# Tuning a nanobody against a cyclophilin TM1367-like domain

The starting design is a nanobody that rests its framework and binding loops (CDRs) against the strands of its target, a cyclophilin TM1367-like domain-containing protein.

Target sequence: MVEKQKQKTVRVSIFAPDPEKRLSKGLEYTITIKDKGTIIDALSVIDKQVYSNPENKIFPIYKGLINSYLQLIWDGEENKIYEDCAVNAYGPNREFMNLQDDINTNLYPNSNITIVVHAD

Starting nanobody: EVQLVESGGGVVQPGRSLRLSCAASGFTFSDSYMHWVRQAPGKGLEWIGNINDEGSTEYNPSLKSLVTISRDDSTNTLYLQMNSLRAEDTAIYYCARPQYSDDGDSDDGEISWGKGTLVTVSS

Modelled complex:
């Protein structure tokens, strides 16, 4: 019961390429996730916020077929981040978290997470 | 109106150093996180790093030994220092402000970005 009220805040920045050779849009969210939350939890919260606001504009997402940042970034079959995405994640004391090696990493409170979609 | 203008690009020889600038206006620069990203010809975006409002930096681990991000809040200028440049560092370099979401809905966290400056590393 008590653990449902323990939460932490993370900052997530998502960059996607502009089809016309510039950044089309970047999004940044400061979001709240459960205490033992991972990048999967963070992306799920972002998707919920994006879908719940009709004024939100979804980035041009990979190949235009995906309306979910979680689906765009997380390969659920292999339980890993897709190879064409780069994720750089740091805790509040600049502790690097290699989420591409271990997607189940418990995120530090006040983490800064930067995701580049289509990051050759 | 938010404006970000990158400058300092050009043709440089391999092994040399180059410092890029990003002039910022239309927002409170001293309160903002700032990013550098780049895009090489025919490739996807690559995140270089960021700097927070207190001057603390985070870097892409693959570039950490080659780059330094700094800021001068008195001149509203963001800098990227690049050392030991290689041909693969040829790219358009952009500065970006990911925190401009307070004008409308709280969930509309759109990032402002510049038009970029081209760096060509060639002998």
């Amino acid at each position: 019961m008590v653990e449902k009220q323990k939460q932490k805040t993370v900052r997530v920045s998502i960059f996607a390429p502009d089809p016309e050779k510039r950044l089309s849009k970047g999004l940044e969210y400061t979001i709240t996730i459960k205490d033992k939350g991972t990048i999967i939890d963070a992306l799920s919260v972002i998707d919920k916020q994006v879908y719940s606001n009709p004024e939100n504009k979804i980035f041009p997402i990979y190949k235009g077929l995906i309306n979910s940042y979680l689906q765009l970034i997380w390969d659920g079959e292999e339980n890993k981040i897709y190879e064409d995405c780069a994720v750089n994640a740091y805790g509040p004391n600049r502790e690097f978290m290699n989420l591409q090696d271990d997607i189940n990493t418990n995120l530090y409170p006040n983490s800064n997470i930067t995701i580049v979609v289509h990051a050759d | 109106e938010v404006q970000l203008v990158e400058s300092g690009g050009g043709v440089v020889q391999p092994g040399r150093s180059l410092r890029l600038s990003c002039a910022a206006s239309g927002f409170t620069f001293s309160d903002s996180y700032m990013h550098w990203v780049r895009q090489a010809p025919g490739k996807g975006l690559e995140w270089i790093g960021n700097i927070n409002d207190e001057g603390s930096t985070e870097y892409n681990p693959s570039l950490k030994s080659l780059v330094t991000i700094s800021r001068d809040d008195s001149t509203n200028t963001l800098y990227l220092q690049m050392n030991s440049l290689r041909a693969e560092d040829t790219a358009i370099y952009y500065c970006a402000r990911p925190q401009y979401s307070d004008d409308g809905d709280s969930d509309d966290g759109e990032i402002s970005w510049g038009k970029g400056t081209l760096v060509t590393v060639s002998s």

Numbering runs sequentially along each chain, without an antibody scheme. The nanobody's His35, Val37 and Ala96 gather around target Phe15, while its Trp47 lies against target Asn88 and Thr114. CDR2 meets target Tyr90 and Asn112, and CDR3 reaches target Glu28.

All structures and outcomes here are computed, so real binding may differ. Each mutant is built from and compared with the working design, the best one so far.

## 1. D107N and E110Y

Is the D107N, E110Y mutant an improvement or a regression? A large predicted regression. In CDR3, Asp107 and Glu110 only graze target Asn56 and Lys25, yet the mutant has no reliable pose. Losing two negative charges may reduce attraction to the target's lysines.

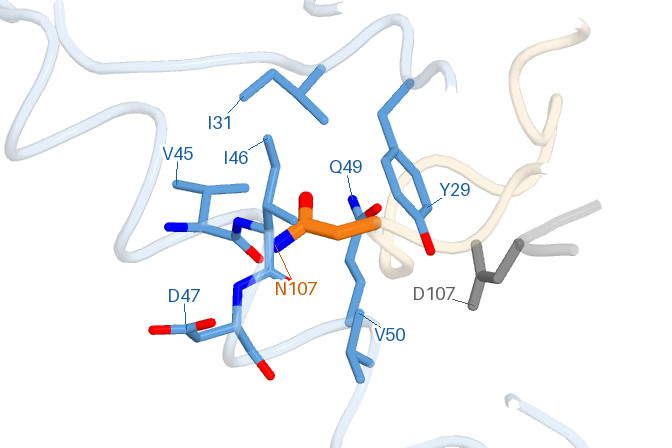
D107N overlaid on the earlier pose, with the old side chain gray, the new one orange and target residues, including Tyr29, Ile46 and Gln49, blue. Dashes in these pictures mark polar contacts in a single prediction; some don't hold up in repeat predictions, and the text doesn't count them.

## 2. E110R

Is E110R good or bad for binding? Very bad, the prediction says. This CDR3 mutation turns a negative charge positive beside target Lys25, and the nanobody can no longer be placed with confidence. Repulsion is a plausible cause.

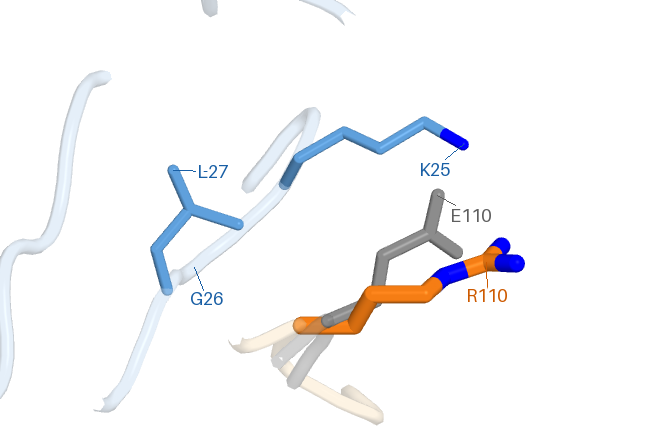
E110R overlaid on the earlier pose, near target Lys25, Gly26 and Leu27.

## 3. H35Y and Y59F

Does predicted binding rise after H35Y and Y59F? No, it falls steeply, leaving no dependable pose. In the working design, CDR1's His35 presses against target Phe15, and CDR2's Tyr59 hydrogen-bonds through its backbone to target Tyr90. Phenylalanine could keep that bond, so crowding at position 35 is the likelier suspect, though neither mutation is tested alone.

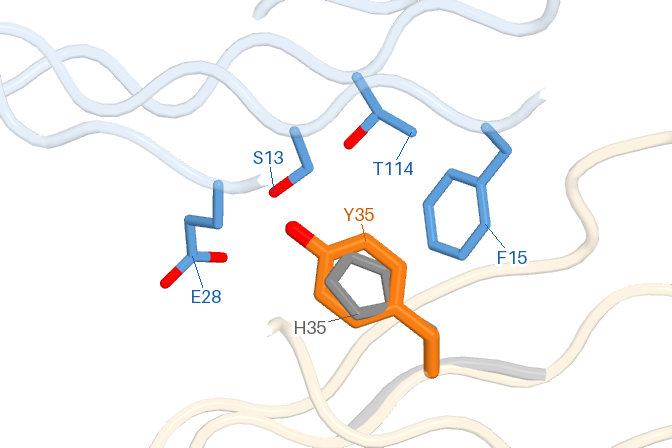
H35Y overlaid on the earlier pose, near target Ser13, Phe15 and Glu28.

## 4. Y33L and D105Y

Do Y33L and D105Y improve on the working design or set it back? They set predicted binding back. In CDR1, leucine still lies against target Arg11, as Tyr33 does. In CDR3, position 105 trades a faint touch on target Asn53 for packing against Gln49. The cost may lie in losing an aromatic ring, a good partner for arginine, but the pairing leaves that open.

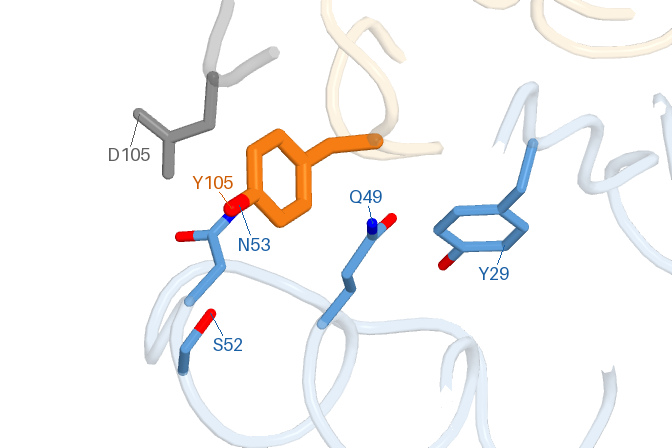
D105Y near target Gln49 and Asn53, with the old binder overlaid on the new pose.

## 5. P98R and D107E

Are P98R and D107E good or bad for binding? Very bad, as modelled. Before these CDR3 mutations, Pro98 rests on target Glu28 and Asp107 skims target Asn56. Afterward, no trustworthy pose emerges. Arginine might seem a natural partner for glutamate, but its long, charged side chain may not fit here.

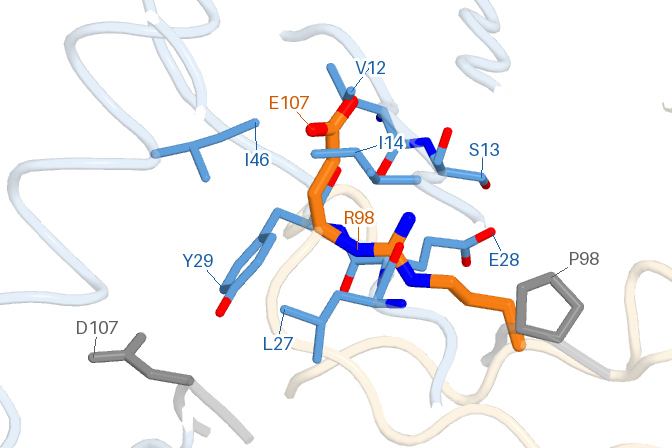
P98R and D107E overlaid on the earlier pose, near target Ser13, Glu28 and Ile46.

## 6. Q99Y and D105H

Does binding rise with Q99Y and D105H? No, it is predicted to stay flat. In CDR3, Tyr99 brushes target Glu28 just as glutamine does, and His105 gives up a marginal contact with target Asn53. A backbone hydrogen bond from binder Thr57 to target Arg94 appears without evident benefit. Neither mutation is kept.

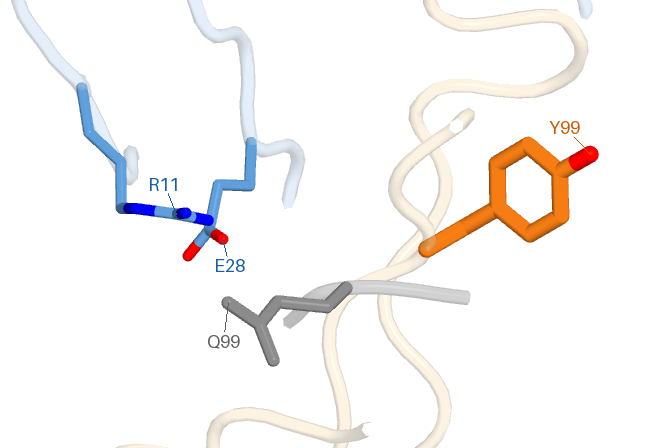
Q99Y beside target Arg11 and Glu28.

## 7. Y33V

Is Y33V a step forward or back? A step back in predicted binding. Valine makes no lasting contact, probably because it is too short to cover target Arg11 as tyrosine does. Elsewhere, binder Asp108 meets target Asn56, while binder Leu45 leaves target Leu23. This lone mutation suggests that Tyr33 is useful in its present surroundings.

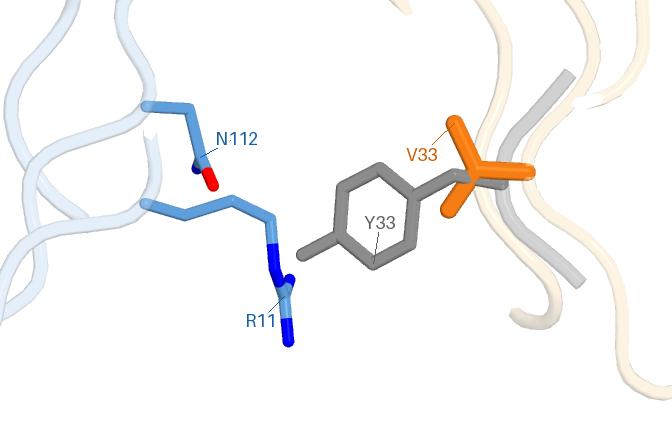
Y33V beside target Arg11 and Asn112.

## 8. Y33A and D105T

Do Y33A and D105T help or hurt? They are predicted to hurt binding badly, and no convincing pose remains. Alanine removes the ring lying against target Arg11, while threonine replaces an aspartate that hardly reaches target Asn53. The ring seems the greater loss, though both may contribute.

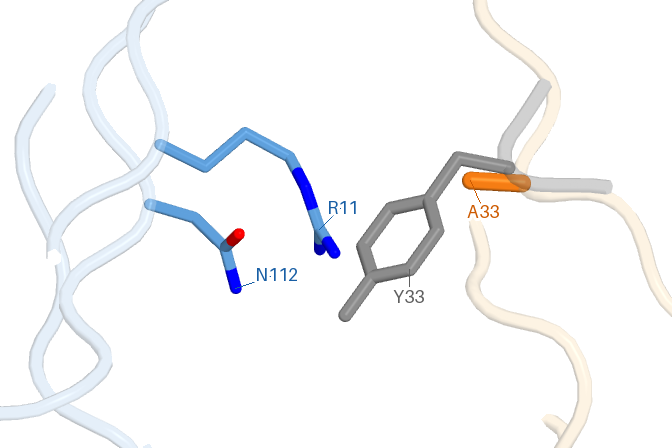
Y33A beside target Arg11 and Asn112.

## 9. T57S and P98R

Does computed binding rise after T57S and P98R? No, it drops sharply. CDR2's Thr57 starts with only a light touch on target Arg94, whereas Pro98 sits against target Glu28. Both mutants carrying Arg98 lack a reliable pose, which casts suspicion on the arginine without isolating it.

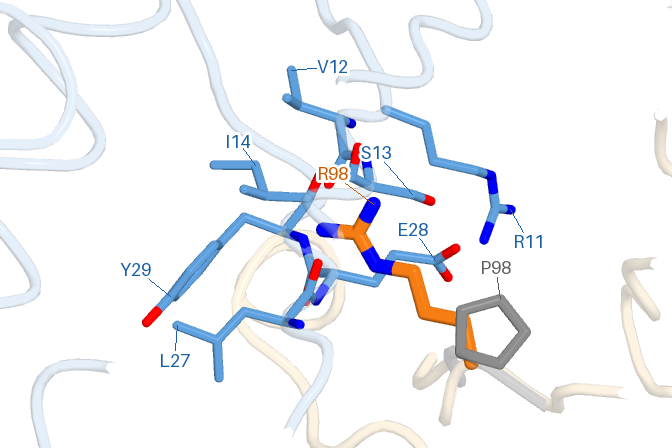
P98R overlaid on the earlier pose, near target Ser13, Leu27 and Glu28.

## 10. D107L and G109K

Is the D107L, G109K mutant an improvement or a regression? Neither; its predicted binding is on par. Position 107 shifts from grazing target Asn56 to grazing Lys57, and position 109 has no stable partner before or after. These CDR3 side chains seem peripheral. Binder Thr57 again gains its bond to target Arg94, but the starting design stays in place.

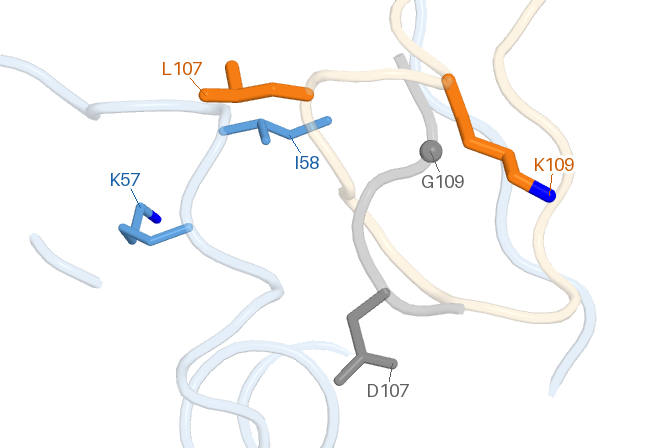
D107L and G109K near target Lys57 and Ile58, with the old binder overlaid on the new pose.

## 11. Y33T and D105N

Are Y33T and D105N good or bad for binding? Bad, by prediction. Thr33 scarcely reaches target Arg11, and Asn105 keeps only the faint contact with target Asn53. Binder Leu45 also slips off target Leu23. As with valine, the likely problem is lost packing with too little to replace it.

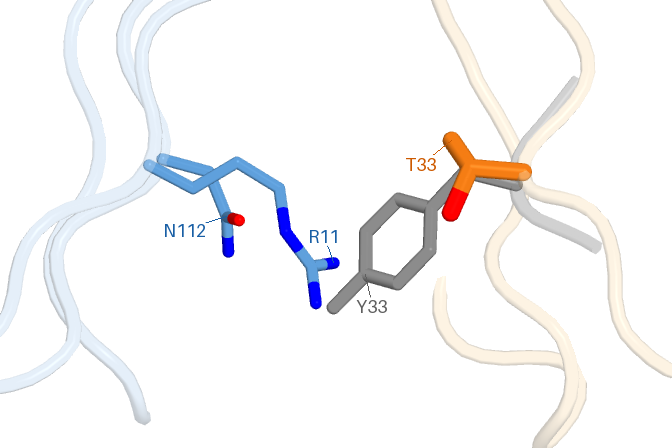
Y33T beside target Arg11 and Asn112.

## 12. F29V and E58Y

Does predicted binding rise after F29V and E58Y? Yes, and this mutant becomes the working design. In CDR2, Tyr58 gives up glutamate's hydrogen bond to target Asn112 but still packs against it and Tyr90. It also reaches target Arg94 and hydrogen-bonds to the backbone of target Pro92. Binder His35, Asn50 and Thr57 gain hydrogen bonds to target Glu28, Asn112 and Arg94, respectively, while binder Leu45 leaves target Leu23.

A broad ring with a polar tip plausibly suits this patch. CDR1's position 29 has no steady contact either way, but an indirect contribution remains possible.

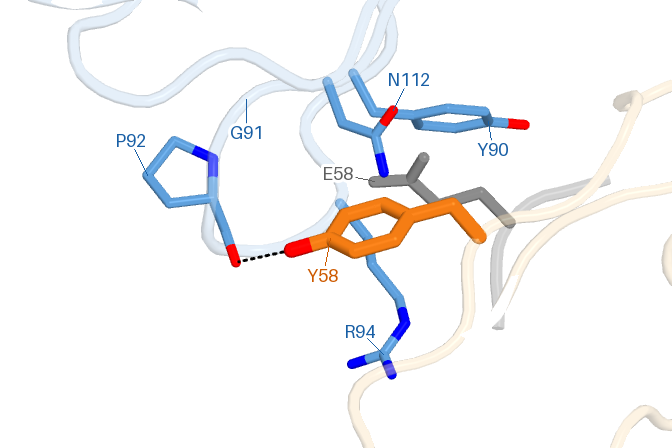
E58Y among target Tyr90, Pro92, Arg94 and Asn112.

## 13. D105G and I111V

Are D105G and I111V a step forward or back? Neither; modelled binding holds level, and both CDR3 mutations are dropped. Position 105 stays clear of the target. Val111 loses isoleucine's contact with target Phe15 but stays against Gly26 and adds a backbone hydrogen bond to it. Binder Gln99 and Ser101 also pair with the backbone of target Glu28, so gains and losses may cancel.

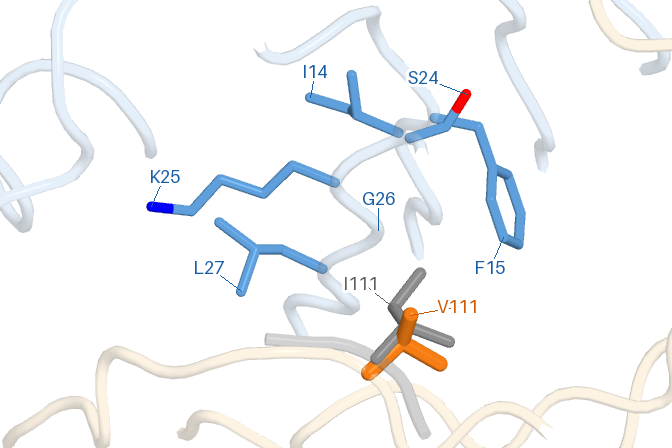
I111V beside target Phe15, Lys25 and Gly26.

## 14. Y100R

Is Y100R good or bad for binding? Good, according to the prediction, and it joins the working design. In CDR3, Tyr100 merely skims target Arg11, and arginine puts a like charge near it, which is normally unfavorable. Binder Gln99 and Ser101 gain backbone hydrogen bonds with target Glu28, while binder Val37 leaves target Phe15. The previous mutant gains those same bonds without improving, so the contacts do not fully explain this result.

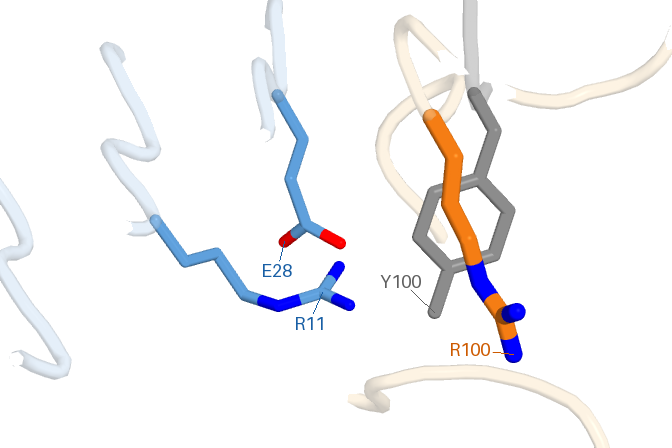
Y100R beside target Arg11 and Glu28.

## 15. P98V and I111N

Is the P98V, I111N mutant an improvement or a regression? A predicted regression. Val98 keeps proline's contacts with target Phe15 and Glu28 and adds Gly26 and Leu27. Asn111, however, loses isoleucine's whole hold on target Phe15, Lys25 and Gly26. Giving up that nonpolar packing probably outweighs any gain.

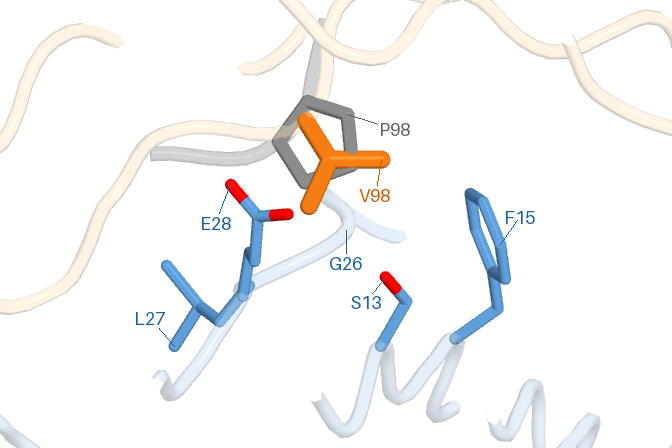
P98V among target Phe15, Gly26, Leu27 and Glu28.

## 16. Y33T and P98M

Does predicted binding rise after Y33T and P98M? Yes, and both are kept. Met98 retains target Phe15 and Glu28 and extends to Ser13, Gly26 and Leu27. Thr33 gives up tyrosine's packing and its hydrogen bond to target Arg11, bonding to Glu28 instead, while binder Asp53 forms a salt bridge with that arginine.

Binder Val37 and Trp47 close on target Phe15 as binder Leu45 leaves it, and the hydrogen bonds from binder Asn50 and Tyr58 disappear. Y33T also occurs in an earlier, poorer mutant, so its value may depend on its neighbors, or methionine may offset its cost.

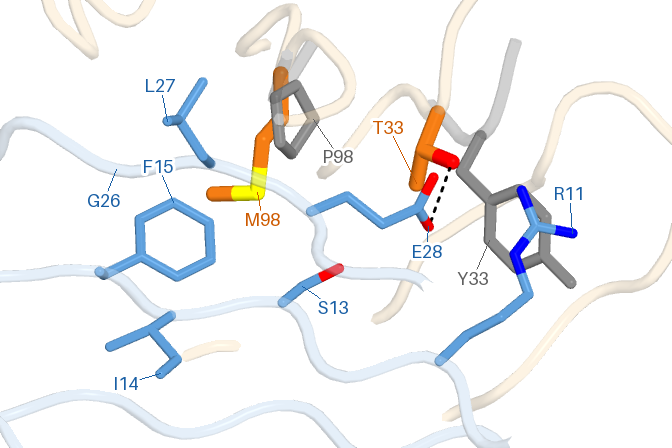
P98M and Y33T among target Arg11, Ser13, Phe15 and Glu28.

## What this target wants

The best design carries F29V, Y33T, E58Y, P98M and Y100R. It has a confidently modelled interface and is predicted to bind far better than the start.

Final nanobody: EVQLVESGGGVVQPGRSLRLSCAASGFTVSDSTMHWVRQAPGKGLEWIGNINDEGSTYYNPSLKSLVTISRDDSTNTLYLQMNSLRAEDTAIYYCARMQRSDDGDSDDGEISWGKGTLVTVSS

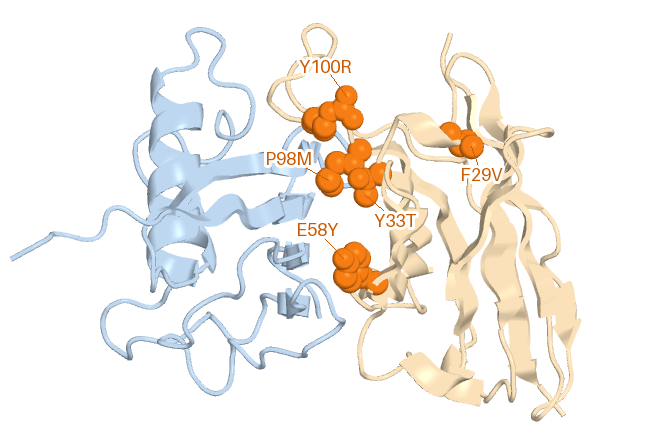
The final complex, with the target pale blue, the binder pale orange and side chains that differ from the start as orange spheres.

The predictions favor a largely nonpolar cover over target Phe15, supplied by binder His35, Val37, Trp47, Met98, Ile111 and Trp113, with a flexible, uncharged side chain at 98. Alongside it, the backbone of binder Gln99, Ser101 and Gly109 pairs with the target strand at Glu28 and Gly26. In CDR2, they favor an aromatic residue at 58 against target Tyr90, Arg94 and Asn112. The preferences at 58 and 98 are inferred from paired mutations.

The favored design also matches acids to the target's bases: binder Asp53 meets target Arg11, and binder Glu110 meets target Lys21 and Lys25. Arginine is preferred to tyrosine at binder position 100, for unclear reasons.

The predictions discourage a positive charge at 110 and, less directly, arginine at 98, tyrosine at 35 and asparagine at 111. A small residue at 33 is favored only in a setting where it finds a hydrogen bond, position 98 packs broadly and target Arg11 has another partner.